The starting design is a 63-residue minibinder of three helices, modelled against FliJ, a flagellar protein from Pseudomonadota. Every structure and outcome described here is computed, and none rests on a binding measurement.

Target sequence: MADAFRLQSILDLSITRMDEAAKALAALMASEKDQTQKLQMLEQYRAEYQGQFMAAARTGLTPNQWSNYRAFLARIDDAIVHQQRQVDHSRDRAQAGQREWLDTRTRVKAFETLSDRHQVTVQRKQAKAEQRVADDRSGRQVNQD

Starting design: MSKEEELVRALAKALADEDSPKEEVKAVAREFRGRGLSDNEILDIAHEHFDEIYLLLDELQAQ

Folding the sequences together gives this model.
């Protein structure tokens, strides 16, 4: 009997689903890391540009230089606000992906338990079938109703 | 017959395939995804009805 294929076929389906969820989670975590790095770079860039402003202000700035500097800082601040939303979104997606992966892992473990239990049942049935063949091979016929 | 009962019977038939039970199980999963079940729902139904699936499988293999 091919009972190992019976048990393995459903378990393999659950393992395939878990592997897909793990790959999806890895991609979501990589995206969250990428978005966080972009935010950190924007924050660093803002700090550097603000430092240039402070240094230039010590030596004096024209009204045009003040206006251009403030306008560029405002654009950087707008980019930071937008990028923070992207980080928050990617974090939420990664957290949802982690919950999904944990659910798939739980299902794999549940099917492993069922597969182990079922293997014992199949082995008992196999032993009974082998005993009947041995009895028939001995030439002994029992009238069975 | 409910969609769950159809899935249980289809899985038992797929597992009875002597050549490619793994591929038949995948085909059943694809079919029921087309009917609106997620993979997680398919696996949950299979888990809850596993003894029935196996009983039906035994009946099919005894034929």
């Amino acid at each position: 009997m091919a009972d190992a294929f019976r048990l393995q076929s459903i378990l393999d389906l659950s393992i395939t689903r878990m592997d897909e969820a793990a790959k999806a989670l890895a991609a979501l975590m990589a995206s969250e890391k990428d978005q966080t790095q972009k935010l950190q770079m924007l924050e660093q860039y803002r700090a550097e540009y603000q430092g240039q402003f402070m240094a230039a202000a010590r030596t004096g700035l024209t009204p045009n230089q003040w206006s251009n500097y403030r306008a560029f800082l405002a654009r950087i601040d707008d980019a930071i606000v937008h990028q923070q939303r992207q980080v928050d979104h990617s974090r939420d997606r990664a957290q949802a992906g982690q919950r999904e992966w944990l659910d798939t892992r739980t299902r794999v473990k549940a099917f492993e338990t069922l597969s182990d239990r079922h293997q014992v049942t199949v082995q008992r049935k196999q032993a009974k079938a082998e005993q009947r063949v041995a009895d028939d091979r001995s030439g002994r016929q029992v009238n069975q109703d | 017959m409910s969609k769950e009962e159809e899935l249980v019977r289809a899985l038992a038939k797929a597992l009875a395939d002597e050549d490619s039970p793994k591929e038949e199980v995948k085909a059943v999963a694809r079919e029921f995804r087309g009917r609106g079940l997620s993979d997680n729902e398919i696996l949950d139904i299979a888990h809850e009805h596993f003894d029935e699936i196996y009983l039906l499988l035994d009946e099919l293999q005894a034929q």

The binder's third helix supplies most of the interface. Its L43 sits among target L13, S14, R17, R107 and F111, its N40 hydrogen-bonds to target E100 and R107, and its D44 forms a salt bridge with target R107. The first two helices add contacts between target S9 and L13. Each variant is made from the reference, the best design so far, and compared with it. Swaps always refer to the binder.

## Variant 1: D39L

D39, in the third helix, lies against target R17 and near the like charge of target E20. With leucine here the design is predicted to bind far better, and it becomes the reference. L39 packs against target L13 and R17, and binder N40 gains a hydrogen bond to that arginine. The swap probably relieves charge repulsion while covering nonpolar surface.

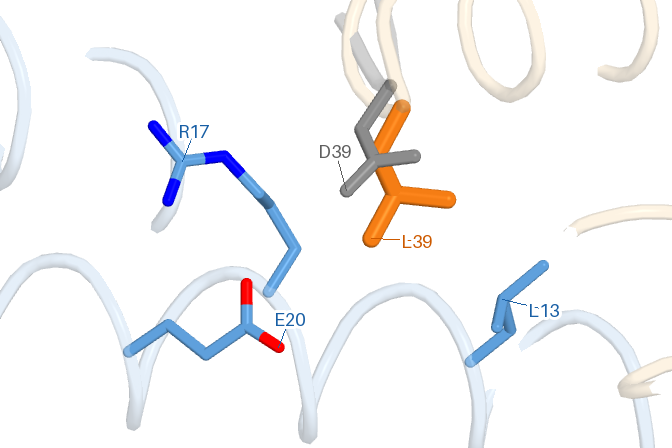
D39L beside target L13, R17 and E20, with the old side chain gray, the new one orange and target residues blue. Here and below, any dashes link polar atoms that lie close in one sampled model; the text counts only contacts that most of the models share.

## Variant 2: K3I+H47L+L57V

H47 rests on target A110, F111 and L114, while L57 grazes target L7 and K3 has no lasting contact. The variant is superior by the score, and all three swaps are carried forward. L47 meets target R107, A110 and F111, V57 brushes target R6, and I3 stays off the interface. Leucine's fit to a largely nonpolar patch is a plausible cause, though no swap is isolated.

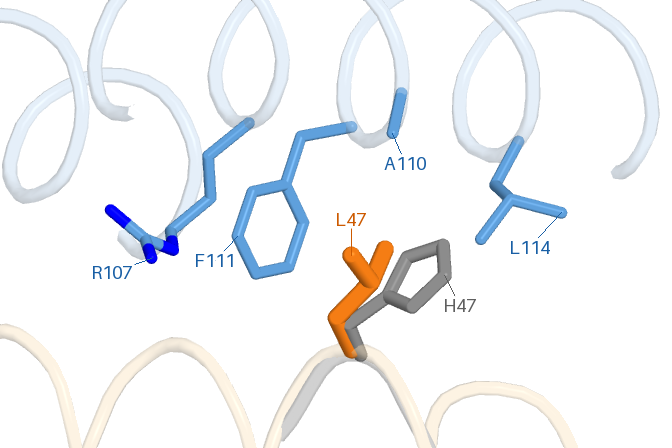
H47L with target R107, A110, F111 and L114.

## Variant 3: K22R+L43M+L47W

K22, in the second helix, contacts target F5 and S9 and pairs with target D12. Binder L43 and L47 both touch target R107 and F111. Together the swaps are computed to be highly unfavorable, and the binder can no longer be placed reliably. Larger side chains may crowd the central contact, but the blame cannot be divided.

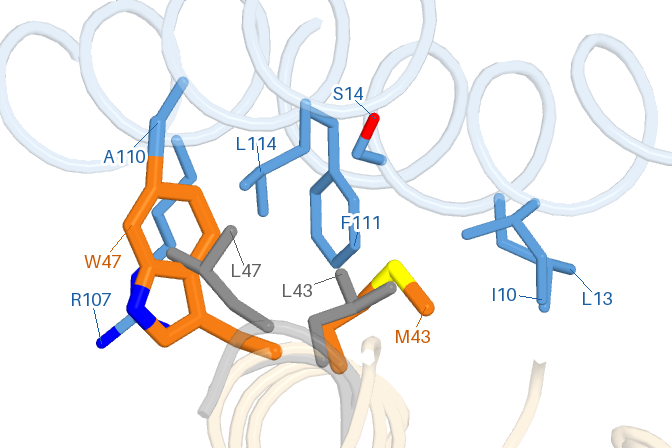
L43M and L47W with target I10, L13, S14, R107, A110, F111 and L114.

## Variant 4: L15E+A16Y+A46L

In the first helix, L15 covers target I10 and A16 skims target R6; in the third, A46 touches target F111. This combination is predicted to be harmful. E15 contacts target R6, with a backbone hydrogen bond, Y16 remains marginal, and L46 reaches target I10 as well as F111. Trading a nonpolar contact for a charge at position 15 may be costly, as may bulk at 46.

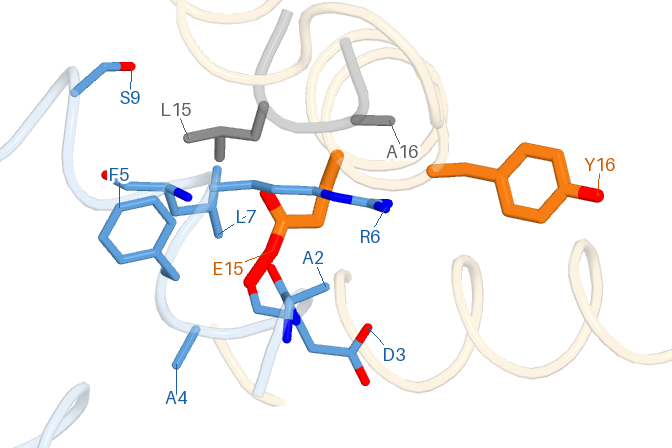
L15E and A16Y with target A2 through L7 and S9.

## Variant 5: A16Q+L43A

A16 only just reaches target R6, whereas L43 fills the middle of the site, between target L13 and F111. The variant is predicted to bind far worse, and no dependable arrangement of the complex emerges. Alanine probably leaves a hollow where leucine was, although A16Q could contribute.

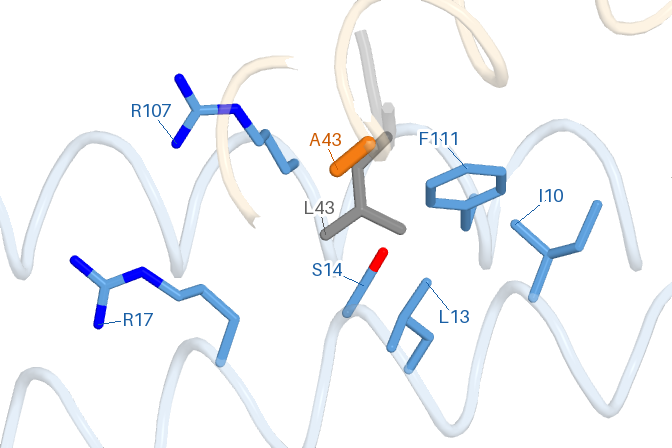
L43A with target I10, L13, S14, R17, R107 and F111.

## Variant 6: L43F+Y54W

The central L43 is swapped along with Y54, which lies farther along the third helix against target L7 and H118. The pair is predicted to be harmless but no real gain, so the reference stands. F43 keeps leucine's partners, W54 adds target R6, and binder D17 gains a backbone hydrogen bond to that arginine. However, L39 leaves target L13 and N40 loses its bond to target R17, so gains and losses may cancel.

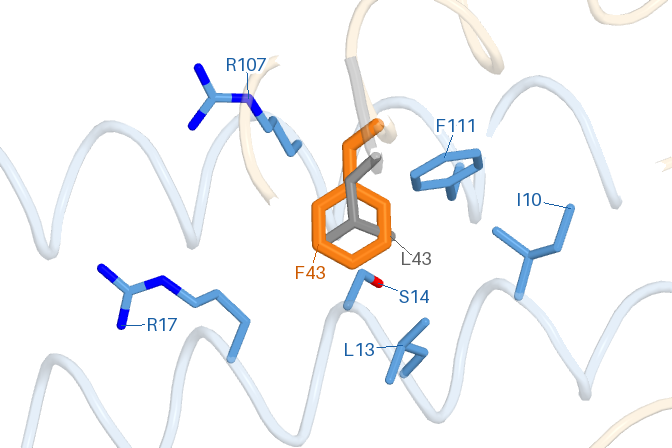
L43F with target I10, L13, S14, R17, R107 and F111.

## Variant 7: P21D+Y54F+V57E

P21, in the second helix, leans on target F5, Y54 touches target L7 and H118, and V57 grazes target R6. By the score, the result is inferior. D21 only brushes target R6 and S9, F54 contacts target A2 and H118, and E57 forms a salt bridge with target R6. The new charge pair apparently fails to repay the packing lost on target F5 and L7.

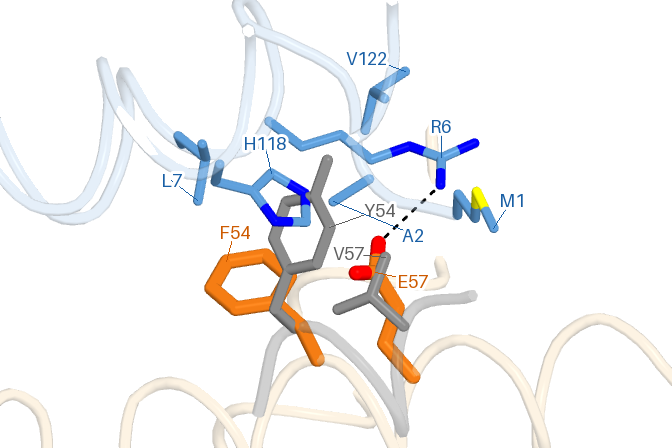
Y54F and V57E with target M1, A2, R6, L7, H118 and V122.

## Variant 8: L15W

L15 makes a nonpolar contact with target I10. Tryptophan in its place is computed to be unfavorable. W15 touches target R6 and I10, and binder L43 now reaches that isoleucine too. These added contacts do not explain the decline; perhaps the rigid ring fits less comfortably than leucine.

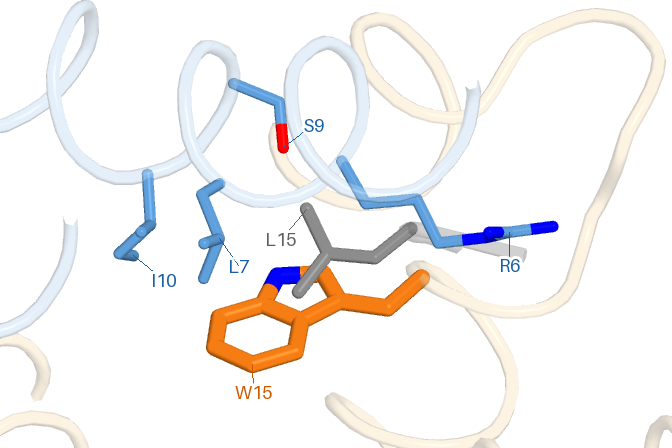
L15W with target R6, L7, S9 and I10.

## Variant 9: N40W+Q61E

N40 hydrogen-bonds to target R17, E100 and R107, and Q61, near the binder's end, to target R6. The swaps are predicted to be very harmful, leaving the binding mode uncertain. Tryptophan cannot reproduce asparagine's compact pairing of donor and acceptor, which is a likely cause, though Q61E is not tested separately.

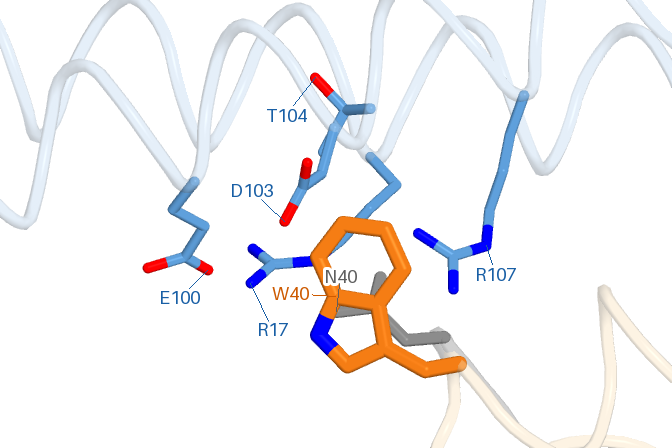
N40W with target R17, E100, D103, T104 and R107.

## Variant 10: K22I+N40M

K22 makes a salt bridge with target D12 and a backbone hydrogen bond to target S9, while N40 links target R17, E100 and R107. This variant is far inferior by the score and yields no trustworthy complex. Both swaps remove polar side chains from charged partners, and either loss could account for the result.

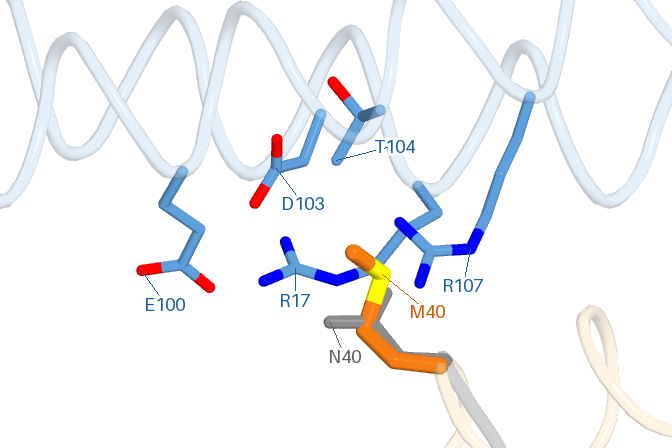
N40M with target R17, E100, D103, T104 and R107.

## Variant 11: V25H

V25, in the second helix, sits against target S9. With histidine, the design is predicted to bind much worse. H25 hydrogen-bonds to target S9 and touches target I10 as well, so the contacts alone give no explanation. A larger, polar ring may be hard to accommodate where valine fits.

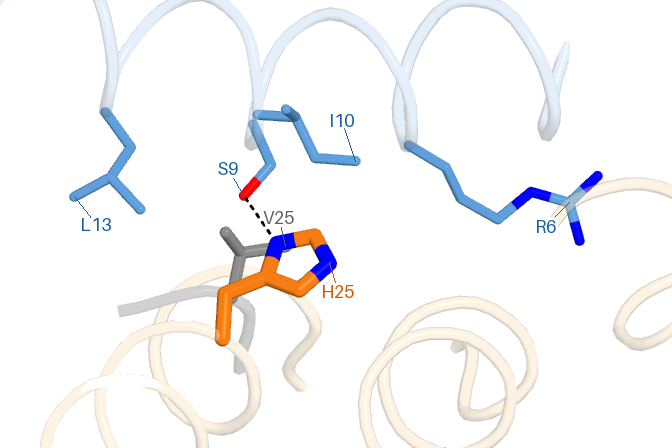
V25H with target R6, S9, I10 and L13.

## Variant 12: L43F+Y54F

L43 occupies the center of the site, and Y54 lies on target L7 and H118. Phenylalanine at both is computed to be unfavorable. As in variant 6, F43 keeps its partners while L39 loses target L13 and N40 its bond to target R17. Binder A16 and D17 gain backbone hydrogen bonds to target R6, but F54 retains only target L7. The two variants differ only at position 54, suggesting that tryptophan serves better than phenylalanine there when F43 is present.

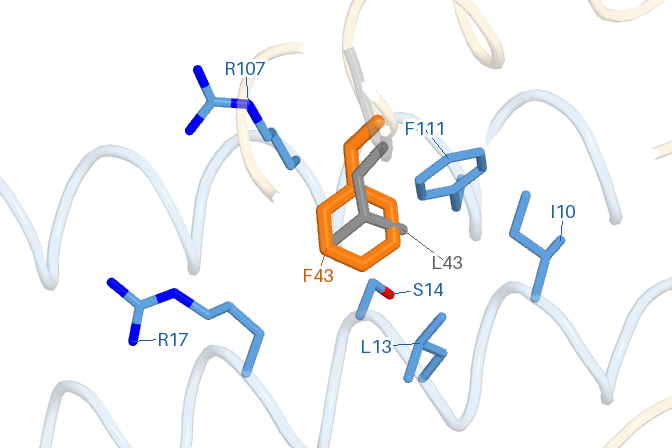
L43F among target I10, L13, S14, R17, R107 and F111.

## Variant 13: L43M+A46L

L43 and A46, about a helical turn apart, both touch target F111. Swapping them together is predicted to be severely harmful, and the binder finds no convincing placement. Each swap has appeared in another unfavorable combination, but neither alone. Crowding near target F111 is one possible reason.

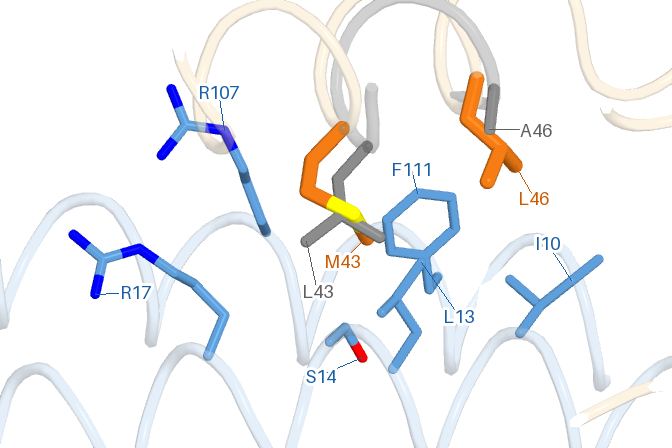
L43M and A46L with target I10, L13, S14, R17, R107 and F111.

## Variant 14: A46E

A46 presents its methyl group to target F111. The glutamate variant is greatly inferior by the score. E46 lies against target I10 and F111, and binder A29 picks up target L13. The likely cost is a charge drawn out of water into nonpolar surroundings with no partner.

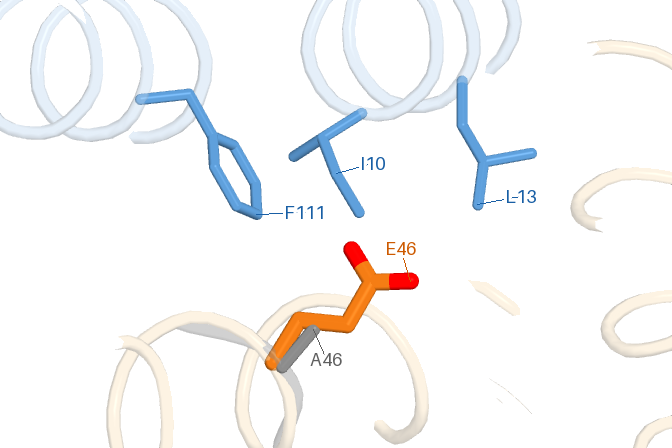
A46E with target I10, L13 and F111.

## Variant 15: L39F+F50M+D51E

L39 covers target L13 and R17, F50 rests on target F111, L114 and S115, and D51 has no persistent partner. The set is computed to be strongly unfavorable. F39 keeps the same neighbors, M50 contacts target L7, I10 and L114, E51 stays free, and binder A29 gains target L13. The contacts single out no cause, though a ring at 39 or the shift at 50 might disturb the fit.

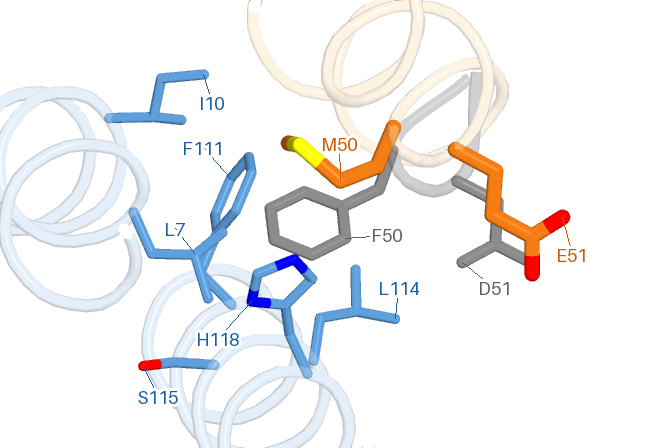
F50M and D51E with target L7, I10, F111, L114, S115 and H118.

## Variant 16: L47M

L47 lies against target R107, A110 and F111. Methionine is predicted to bind about equally well, and the reference keeps leucine. M47 holds those contacts and adds target L114, while binder D17 gains a backbone hydrogen bond to target R6 and binder A29 meets target L13. The patch seems to accept either medium-sized nonpolar side chain.

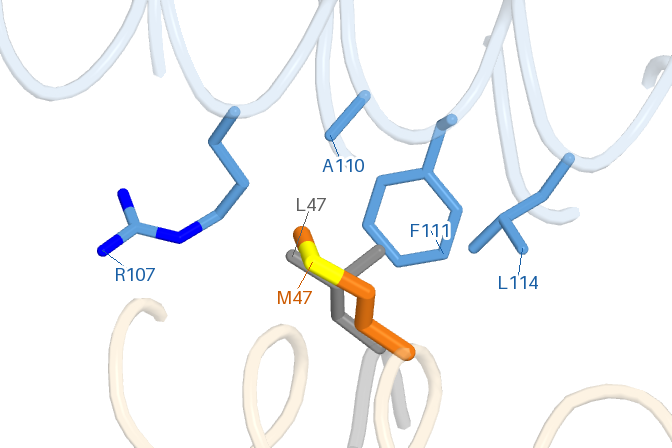
L47M with target R107, A110, F111 and L114.

## Variant 17: F50K+Y54Q

F50 contacts target F111, L114 and S115, and Y54 contacts target L7 and H118. Replacing both rings is predicted to be helpful, and this variant becomes the reference. K50 touches target L114 and Q54 touches target R6 and L7, while binder L43 and A46 lose target F111. The contacts do not account for the gain. Long polar side chains may suit these positions by packing with their stems while their tips remain in water.

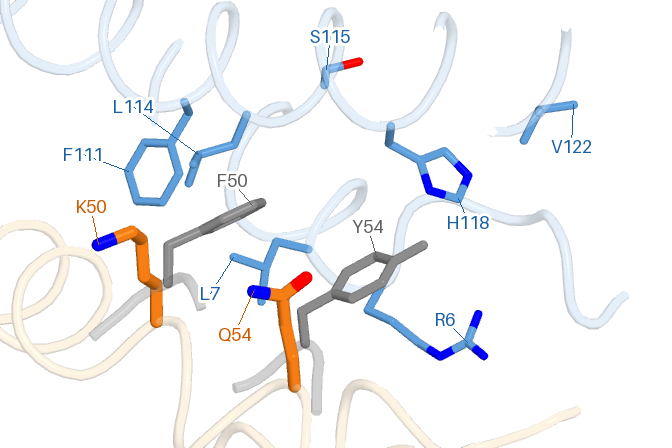
F50K and Y54Q with target R6, L7, F111, L114, S115, H118 and V122.

## The resulting design

The best design overall is variant 17: MSIEEELVRALAKALADEDSPKEEVKAVAREFRGRGLSLNEILDIALEHKDEIQLLVDELQAQ

It carries K3I+D39L+H47L+F50K+Y54Q+L57V and is predicted to bind far better than the start, with a confidently modelled interface.

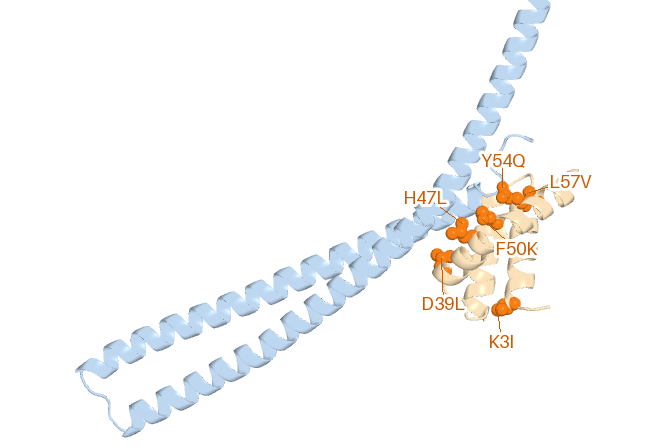
The whole final complex, with the target pale blue, the binder pale orange and side chains that differ from the start as orange spheres.

Against FliJ, the predictions favor a helix bearing moderately sized nonpolar side chains: L39 on target L13 and R17, L43 at the center, and L47 on target A110 and F111. Only D39L is shown to help on its own. Methionine is tolerated at 47, and phenylalanine at 43 in the company of W54. Beside these leucines, the favored designs keep a polar anchor, with N40 bonded to target R17, E100 and R107, and D44 paired with target R107.

Around target L7, S9 and I10, the predictions favor leucine at binder position 15, valine at 25 and alanine at 46, while positions 50 and 54 do well as a polar pair. They disfavor an acid at 39 or 46, tryptophan at 15 and histidine at 25. On the evidence of combined swaps, they also argue against replacing N40 with a large nonpolar residue, or L43 with alanine or methionine.